# Reading a nanobody's interface with ribosomal protein uS17

The target is uS17, a protein of the small ribosomal subunit. The site is a stretch of strands and neighbouring loops that mixes greasy and charged side chains.

Target sequence: MTARNIGIEAKPPEKECNDPKCAWHGKLPVRKKTFIGKVVSARPFKTVVVEREFLHYIPKYERYEKRKSKLYAHNPECINAKEGDIVKIAECRKLSKLKAFVVIEKI

Starting nanobody: QVQLVESGGGLVQAGGSLRLSCAASGFPDSPNYMAWYRQAPGKEREWVAAILIGHGILKYADSVKGRFTISRDNAKNTVYLQMNSLKPEDTAVYYCYVNYYYSYWGQGTQVTVSA

Backbone model:
Amino acid sequence: MTARNIGIEAKPPEKECNDPKCAWHGKLPVRKKTFIGKVVSARPFKTVVVEREFLHYIPKYERYEKRKSKLYAHNPECINAKEGDIVKIAECRKLSKLKAFVVIEKI
Amino acid sequence: QVQLVESGGGLVQAGGSLRLSCAASGFPDSPNYMAWYRQAPGKEREWVAAILIGHGILKYADSVKGRFTISRDNAKNTVYLQMNSLKPEDTAVYYCYVNYYYSYWGQGTQVTVSA
């Protein structure tokens, strides 16, 4: 299966896959909302946990506070992101209870 | 109202240095990812360097490791690219990139490295 146009600026993977939940080689539509973060777990089957750290301003103390969020994303084999990788994930329909993103690019 | 403004490009001899700046404004919070890309004539845009701000992770393309340094001024939402030991193959338009829910691109700044 050749990579399709997914409507988001991203480098398509070099490998092909047959995963129906792959944004590039499957039929899973993705939304333009994306996040970039670090893969902190790749243990679940075809799934990665991606952590974003960001700075939130606290006006009372005139300081930034580090905050974290964890997002679950489908990990197609053509990308096969691993723990420690920096990835771009795109919002999609809910694939499972916690999983509403798919990995589209390994940076 | 988001703006990314690059500066610091120019003409330099091989072996020389340039420092690019990207000032980001109009974001409600500090973006967590800022990067530099470049595009040479007739080539696809390629990733050069990035900073993952919250994690404090810096990453570089193999072609620029040891020569380029990305850094950030926390107070001003400004990212720098210090380019040392420049080569003619570094000639390109350099673009600032921010991911903040969506992709945002600057206008680009030309870097030309003469032999």

All structures and binding effects here come from computer models, not measurements. Numbering runs sequentially along each chain rather than by an antibody scheme, and residues belong to the nanobody unless marked as the target's. Each mutant is made from, and compared with, the template: the best design so far.

## N32D + Y102T

Q: In CDR1, Asn32 hydrogen-bonds to the backbone of target Ile36 and touches target Phe54. In CDR3, Tyr102 lies against target Lys32 and Lys33. What do aspartate and threonine do?

A: The mutant ranks better and becomes the template. Asp32 keeps the hydrogen bond and adds a salt bridge to target Arg52, while Thr102 makes only light contact. The charge pair may help, but neither swap is tested alone.

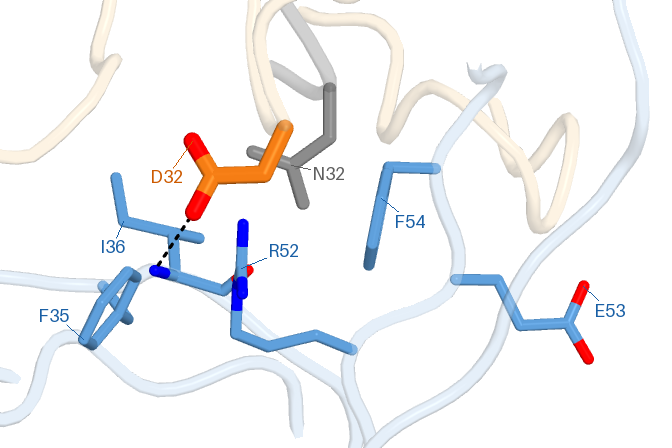
N32D near target Ile36, Arg52 and Phe54, with the old side chain gray, the new one orange and target residues blue. The close-ups each come from a single predicted structure, whose polar contacts are dashed; some don't hold up in repeat predictions, and the text doesn't count them.

## Y33F + Y101G

Q: Tyr33 in CDR1 rests on target Ile36 and Ile107. Tyr101 in CDR3 touches target Lys33 and Phe35 and pairs backbones with target Thr34. What if both are trimmed?

A: It probably ranks worse, so the template stays. Phe33 keeps its contacts. Gly101 retains only the backbone bond, suggesting that the lost ring contributes.

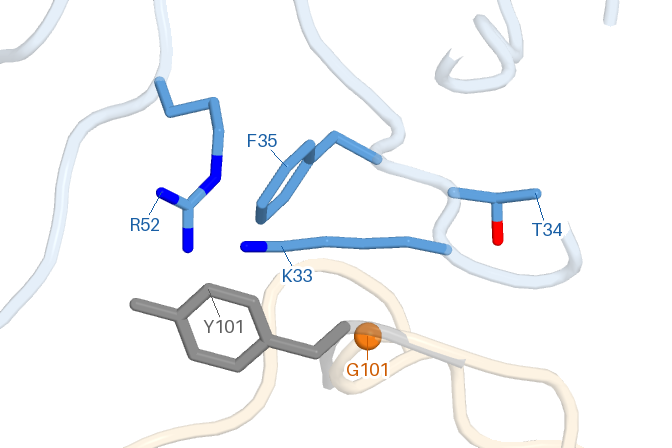
Y101G beside target Lys33, Thr34 and Phe35.

## D29A + S103T

Q: Asp29 in CDR1 hydrogen-bonds to target His56, and Ser103 in CDR3 to target Lys88. How do alanine and threonine compare?

A: Predicted binding is weaker, and both are dropped. Thr103 still bonds to the lysine, whereas Ala29 loses contact, making it the likelier cause.

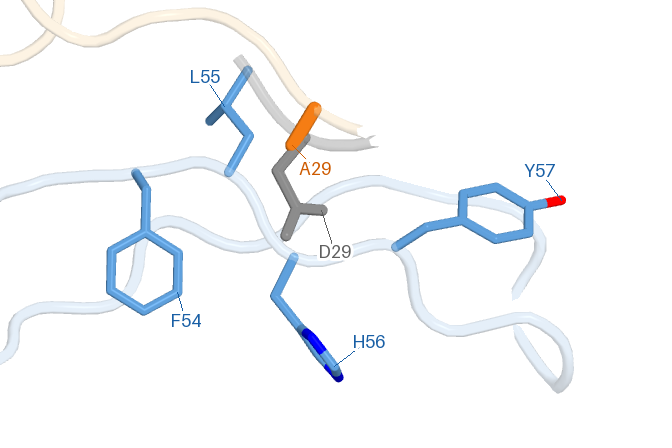
D29A near target Leu55, His56 and Tyr57.

## P28A

Q: Pro28 in CDR1 makes no lasting contact with the target. What happens with alanine?

A: This ranks better and is carried forward. Ala28 makes no contact either, but Asp29 now meets target Phe54. Removing proline's constraint may let the loop settle differently.

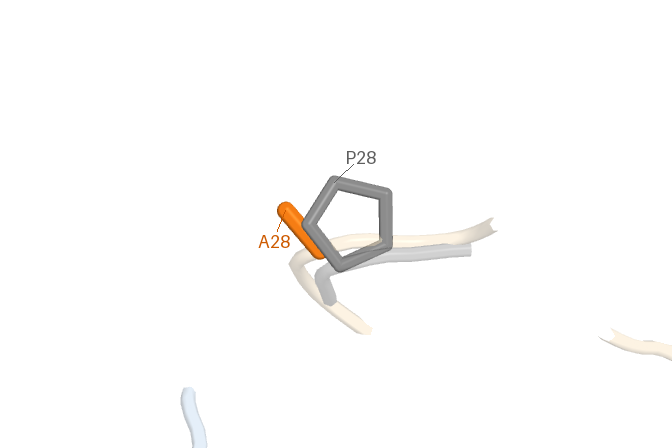
P28A, with no target residue close enough to draw.

## S30W

Q: Ser30 in CDR1 touches target Leu55 and hydrogen-bonds to its backbone. What does tryptophan bring?

A: A far worse ranking, and it is discarded. Trp30 reaches target Tyr64, but Asp32 and Leu52 lose target Ile36. The bulky ring may push neighbouring residues out of position.

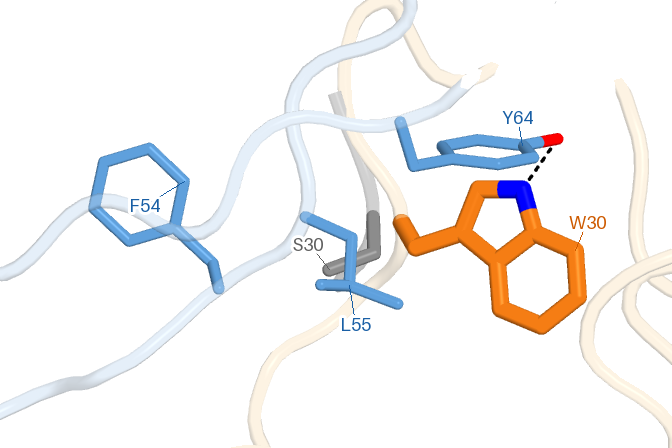
S30W beside target Phe54, Leu55 and Tyr64.

## Y33F + L58I

Q: Tyr33 contacts target Ile36 and Ile107, while Leu58 in CDR2 has no regular partner. How do these conservative swaps fare?

A: The mutant ranks worse and is set aside. The swapped positions' contacts are unchanged and do not explain this. Elsewhere, Ser30 and Asp32 each lose a hydrogen bond to the target's backbone.

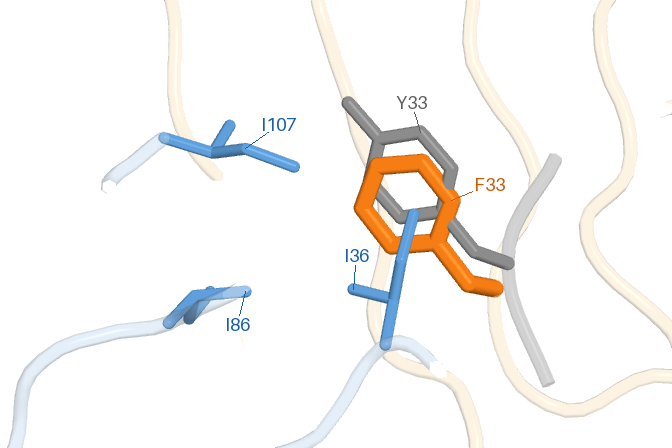
Y33F near target Ile36, Ile86 and Ile107.

## S30P + S103D

Q: Ser30 bonds to the backbone of target Leu55, and Ser103 to target Lys88. What follows from proline and aspartate?

A: Binding is predicted to tighten, and both join the template. Pro30 gives up hydrogen bonding to nestle against target Leu55 and Tyr64. Asp103 forms a salt bridge with target Lys88. Either could be responsible.

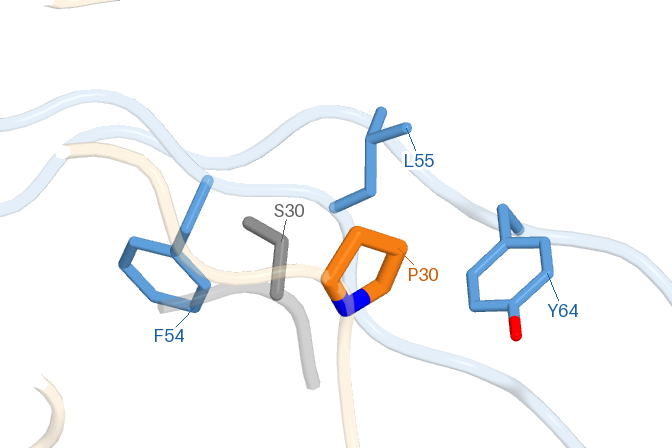
S30P beside target Phe54, Leu55 and Tyr64.

## Y33F + Y101F

Q: Tyr33 touches target Ile36 and Ile107; Tyr101 touches target Phe35 and pairs with target Thr34. What if both lose their hydroxyls?

A: The ranking is about level, and the template stays. Phe33 keeps target Ile36, and Phe101 keeps its partners and adds target Lys33. Neither hydroxyl appears essential here.

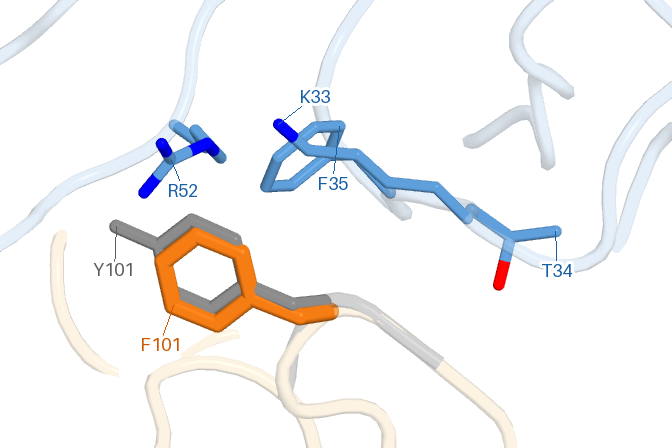
Y101F beside target Lys33, Thr34 and Phe35.

## D29E + P30T

Q: Asp29 now only grazes target Leu55, His56, Tyr57 and Tyr64, while Pro30 sits against target Leu55 and Tyr64. What about glutamate and threonine?

A: The pair ranks worse and is not kept. Both new residues merely brush the target, so losing proline's snug fit is a plausible cost.

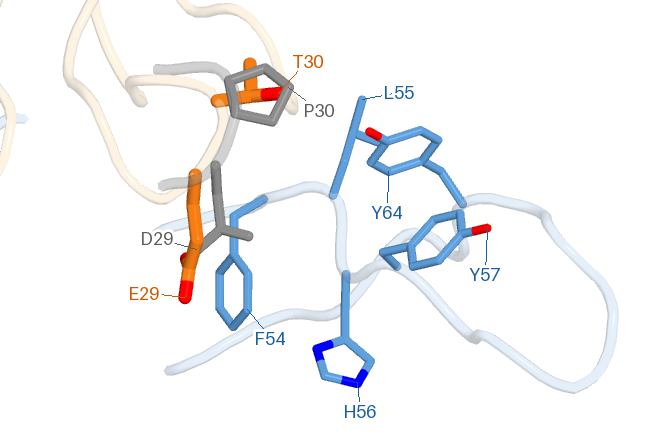
D29E + P30T near target Phe54, Leu55 and Tyr64.

## I57Y

Q: Ile57 in CDR2 lightly touches target Lys38 and Ile86. How does a larger ring fare?

A: It is predicted to bind more weakly, so isoleucine stays. Tyr57 leans on target Ile86, but His55 loses its bond to target Glu51 and Tyr33 loses target Ile107. The new contact may displace more useful ones.

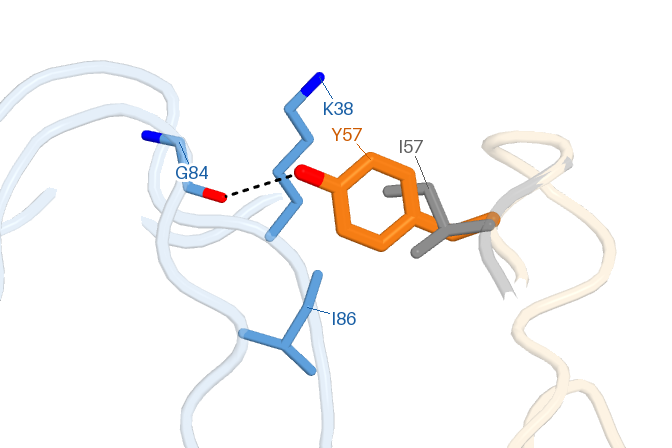
I57Y near target Lys38 and Ile86.

## L52Y + G54P

Q: In CDR2, Leu52 covers target Gly37 and Ile86, and Gly54 skims target Glu53. What do tyrosine and proline change?

A: The mutant ranks far worse and is dropped. Tyr52 adds target Ile36 and Pro54 meets target Glu53, but His55 loses target Glu51. Bulk or backbone stiffness may distort the loop.

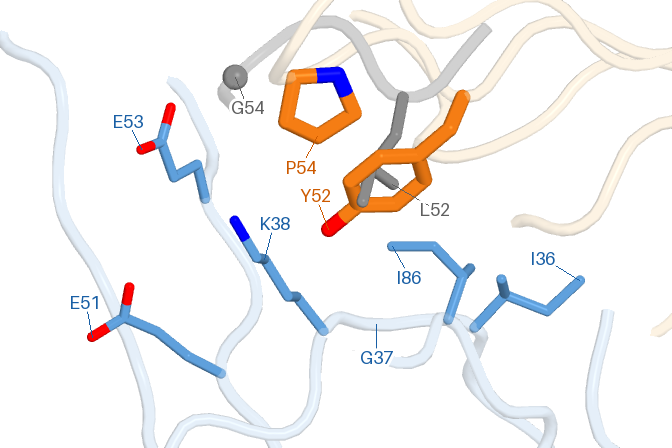
L52Y + G54P near target Ile36, Gly37, Glu53 and Ile86.

## Y33L + K59E

Q: Tyr33 spans target Ile36 and Ile107, and Lys59 in CDR2 hydrogen-bonds to the latter's backbone. What comes of leucine and a charge reversal?

A: Predicted binding is far weaker; neither is kept. Leu33 reaches only target Ile36, and Glu59 loses contact. Both thus let go of target Ile107, the chain's last residue, whose terminal carboxylate might repel glutamate.

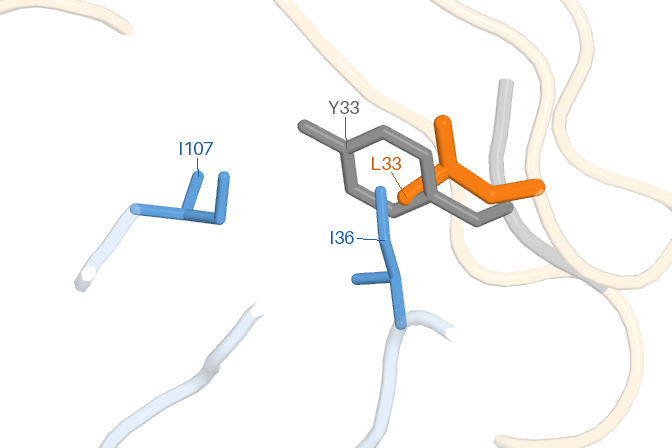
Y33L near target Ile36 and Ile107.

## D103N

Q: Asp103 forms a salt bridge with target Lys88. How does its neutral counterpart do?

A: It ranks worse, so aspartate stays. Asn103 hydrogen-bonds to target Lys88 and the backbone of target Glu9, while Asn99 and Thr102 each lose a bond to the target's backbone. With shape nearly unchanged, charge seems to matter.

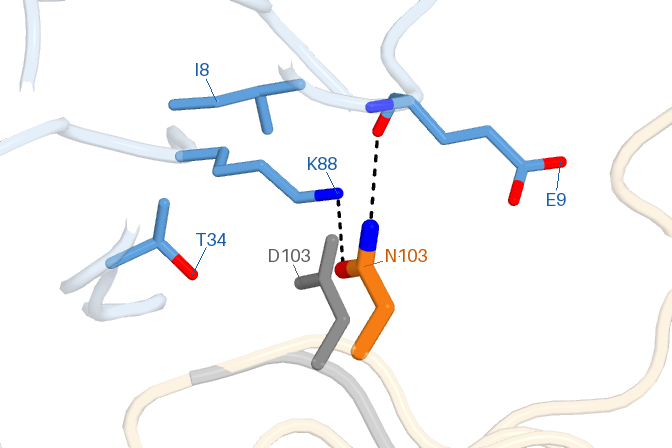
D103N near target Glu9 and Lys88.

## G54N + K59H

Q: Gly54 skims target Glu53, and Lys59 bonds to the backbone of target Ile107. What happens with asparagine and histidine?

A: The result ranks worse and is discarded. Asn54 bonds to target Glu53 and Lys66, and His59 touches target Ile86 and Ile107. These gains may not repay the loss of glycine's flexibility or lysine's bond.

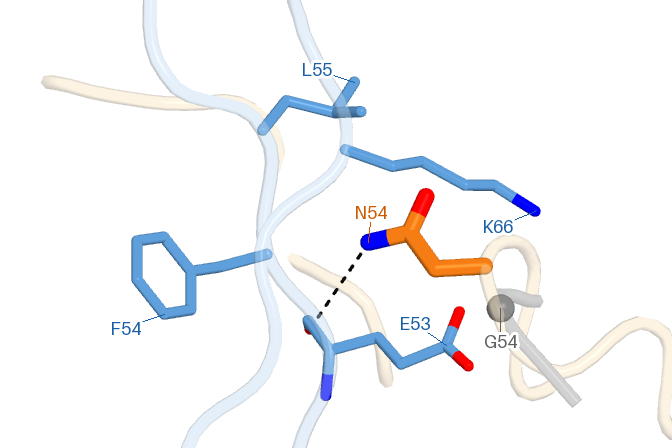
G54N near target Glu53, Leu55 and Lys66.

## D29Y + D32S

Q: Asp29 grazes the stretch around target His56, and Asp32 now lies against target Glu53. What if tyrosine and serine replace them?

A: Weaker binding is predicted, and the template holds. Tyr29 contacts target Phe54, Leu55 and His56, and Ser32 bonds to the backbone of target Glu53. His55 loses its bond to target Glu51, which may offset these gains.

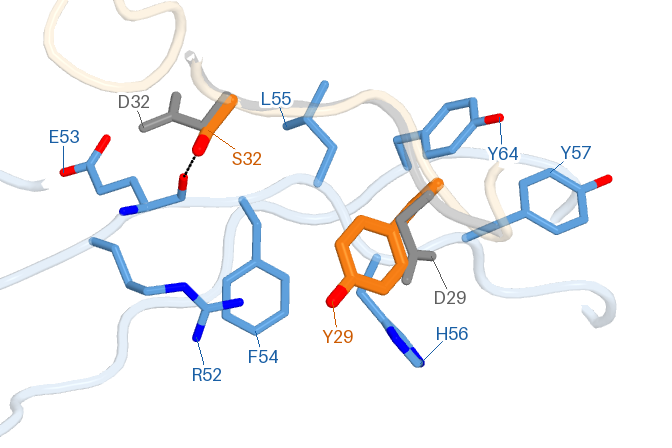
D29Y + D32S along target Arg52 to Tyr57.

## N99L

Q: Asn99 in CDR3 hydrogen-bonds to target Thr34 and the backbones of target Thr34 and Ile36, and touches target Phe35. How does similarly sized leucine compare?

A: It ranks far worse, so asparagine stays. Leu99 touches the same residues, plus target Lys88, but forms no hydrogen bonds. It likely leaves the strand's polar groups covered without partners.

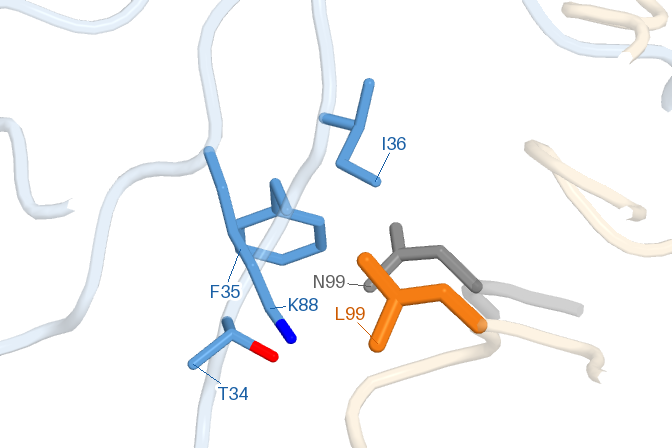
N99L beside target Thr34, Phe35, Ile36 and Lys88.

## D29N + Y33H

Q: Asp29 lightly touches the region of target Tyr57, and Tyr33 spans target Ile36 and Ile107. What do asparagine and histidine offer?

A: They rank worse and are dropped. Asn29 bonds to the backbone of target Tyr57, while His33 keeps only target Ile36. A smaller, more polar ring may suit this greasy patch less well.

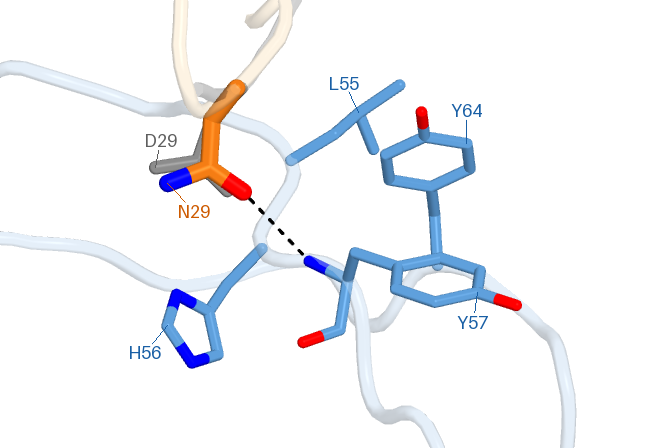
D29N near target His56 and Tyr57.

## A28T + G54R

Q: Ala28 stands clear of the target, and Gly54 skims target Glu53. What about threonine and arginine?

A: This mutant is predicted to bind more weakly and is not kept. Thr28 brushes target Tyr64. Arg54 lies against target Glu53 and Leu55 without a salt bridge, and His55 loses target Glu51. CDR2 may need its glycine, though every replacement comes with another swap.

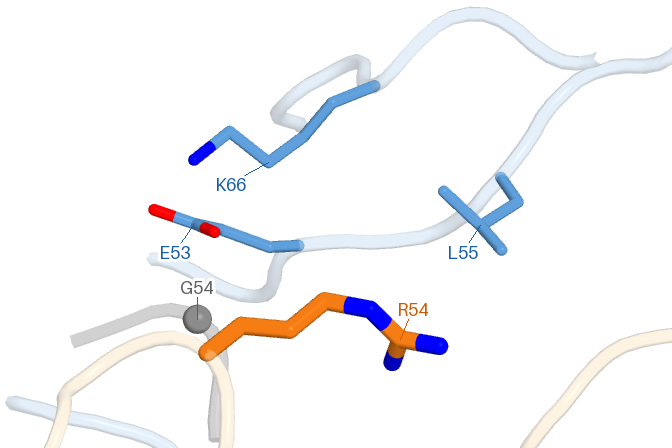
A28T + G54R's arginine swap, G54R, near target Glu53, Leu55 and Lys66.

## D103L

Q: Asp103 pairs with target Lys88. What does a hydrocarbon side chain do there?

A: It ranks far worse, leaving the template unchanged. Leu103 loses the lysine and only grazes target Glu9. The order of aspartate, asparagine, then leucine fits a preference for a salt bridge, then a hydrogen bond, then neither.

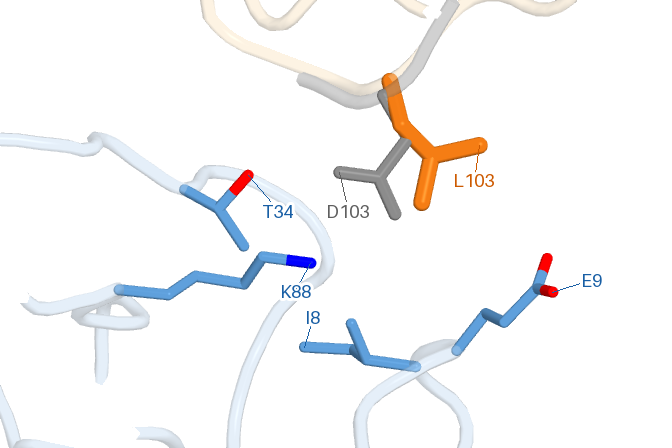
D103L near target Glu9 and Lys88.

## What this target wants

The best design carries P28A + S30P + N32D + Y102T + S103D. It ranks far better than the start, and its modelled interface is confident.

Final nanobody: QVQLVESGGGLVQAGGSLRLSCAASGFADPPDYMAWYRQAPGKEREWVAAILIGHGILKYADSVKGRFTISRDNAKNTVYLQMNSLKPEDTAVYYCYVNYYTDYWGQGTQVTVSA

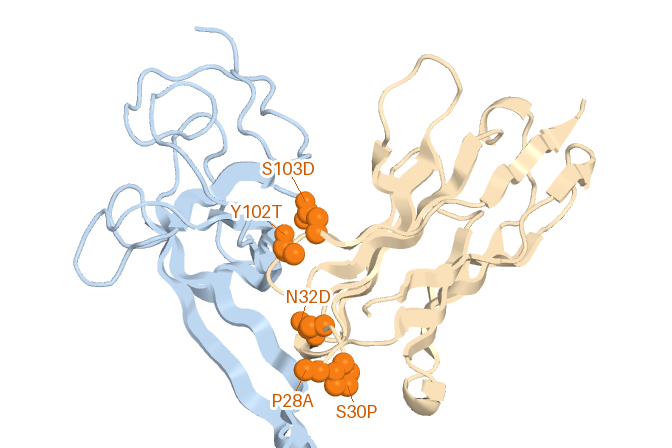
The final complex, with the target pale blue, the nanobody pale orange and side chains that differ from the start as orange spheres.

The predictions most clearly favor polar partners in CDR3: Asn99 hydrogen-bonding along target Thr34 to Ile36, and negatively charged Asp103 facing target Lys88. Leucine is very costly at either position.

They also favor alanine over proline at 28. Paired swaps suggest, less firmly, compact Pro30 against target Leu55 and Tyr64, tyrosine or phenylalanine at 33 over target Ile36 and at 101 beside target Phe35, glycine at 54, and Lys59 reaching target Ile107. His55 bonds to target Glu51 and framework Arg45 pairs with target Glu9, though neither is swapped.

The models disfavor large rings at 30 and 57, and possibly 52. Extra contact at one position often comes with lost contacts elsewhere, so a swap is best judged by the whole predicted interface.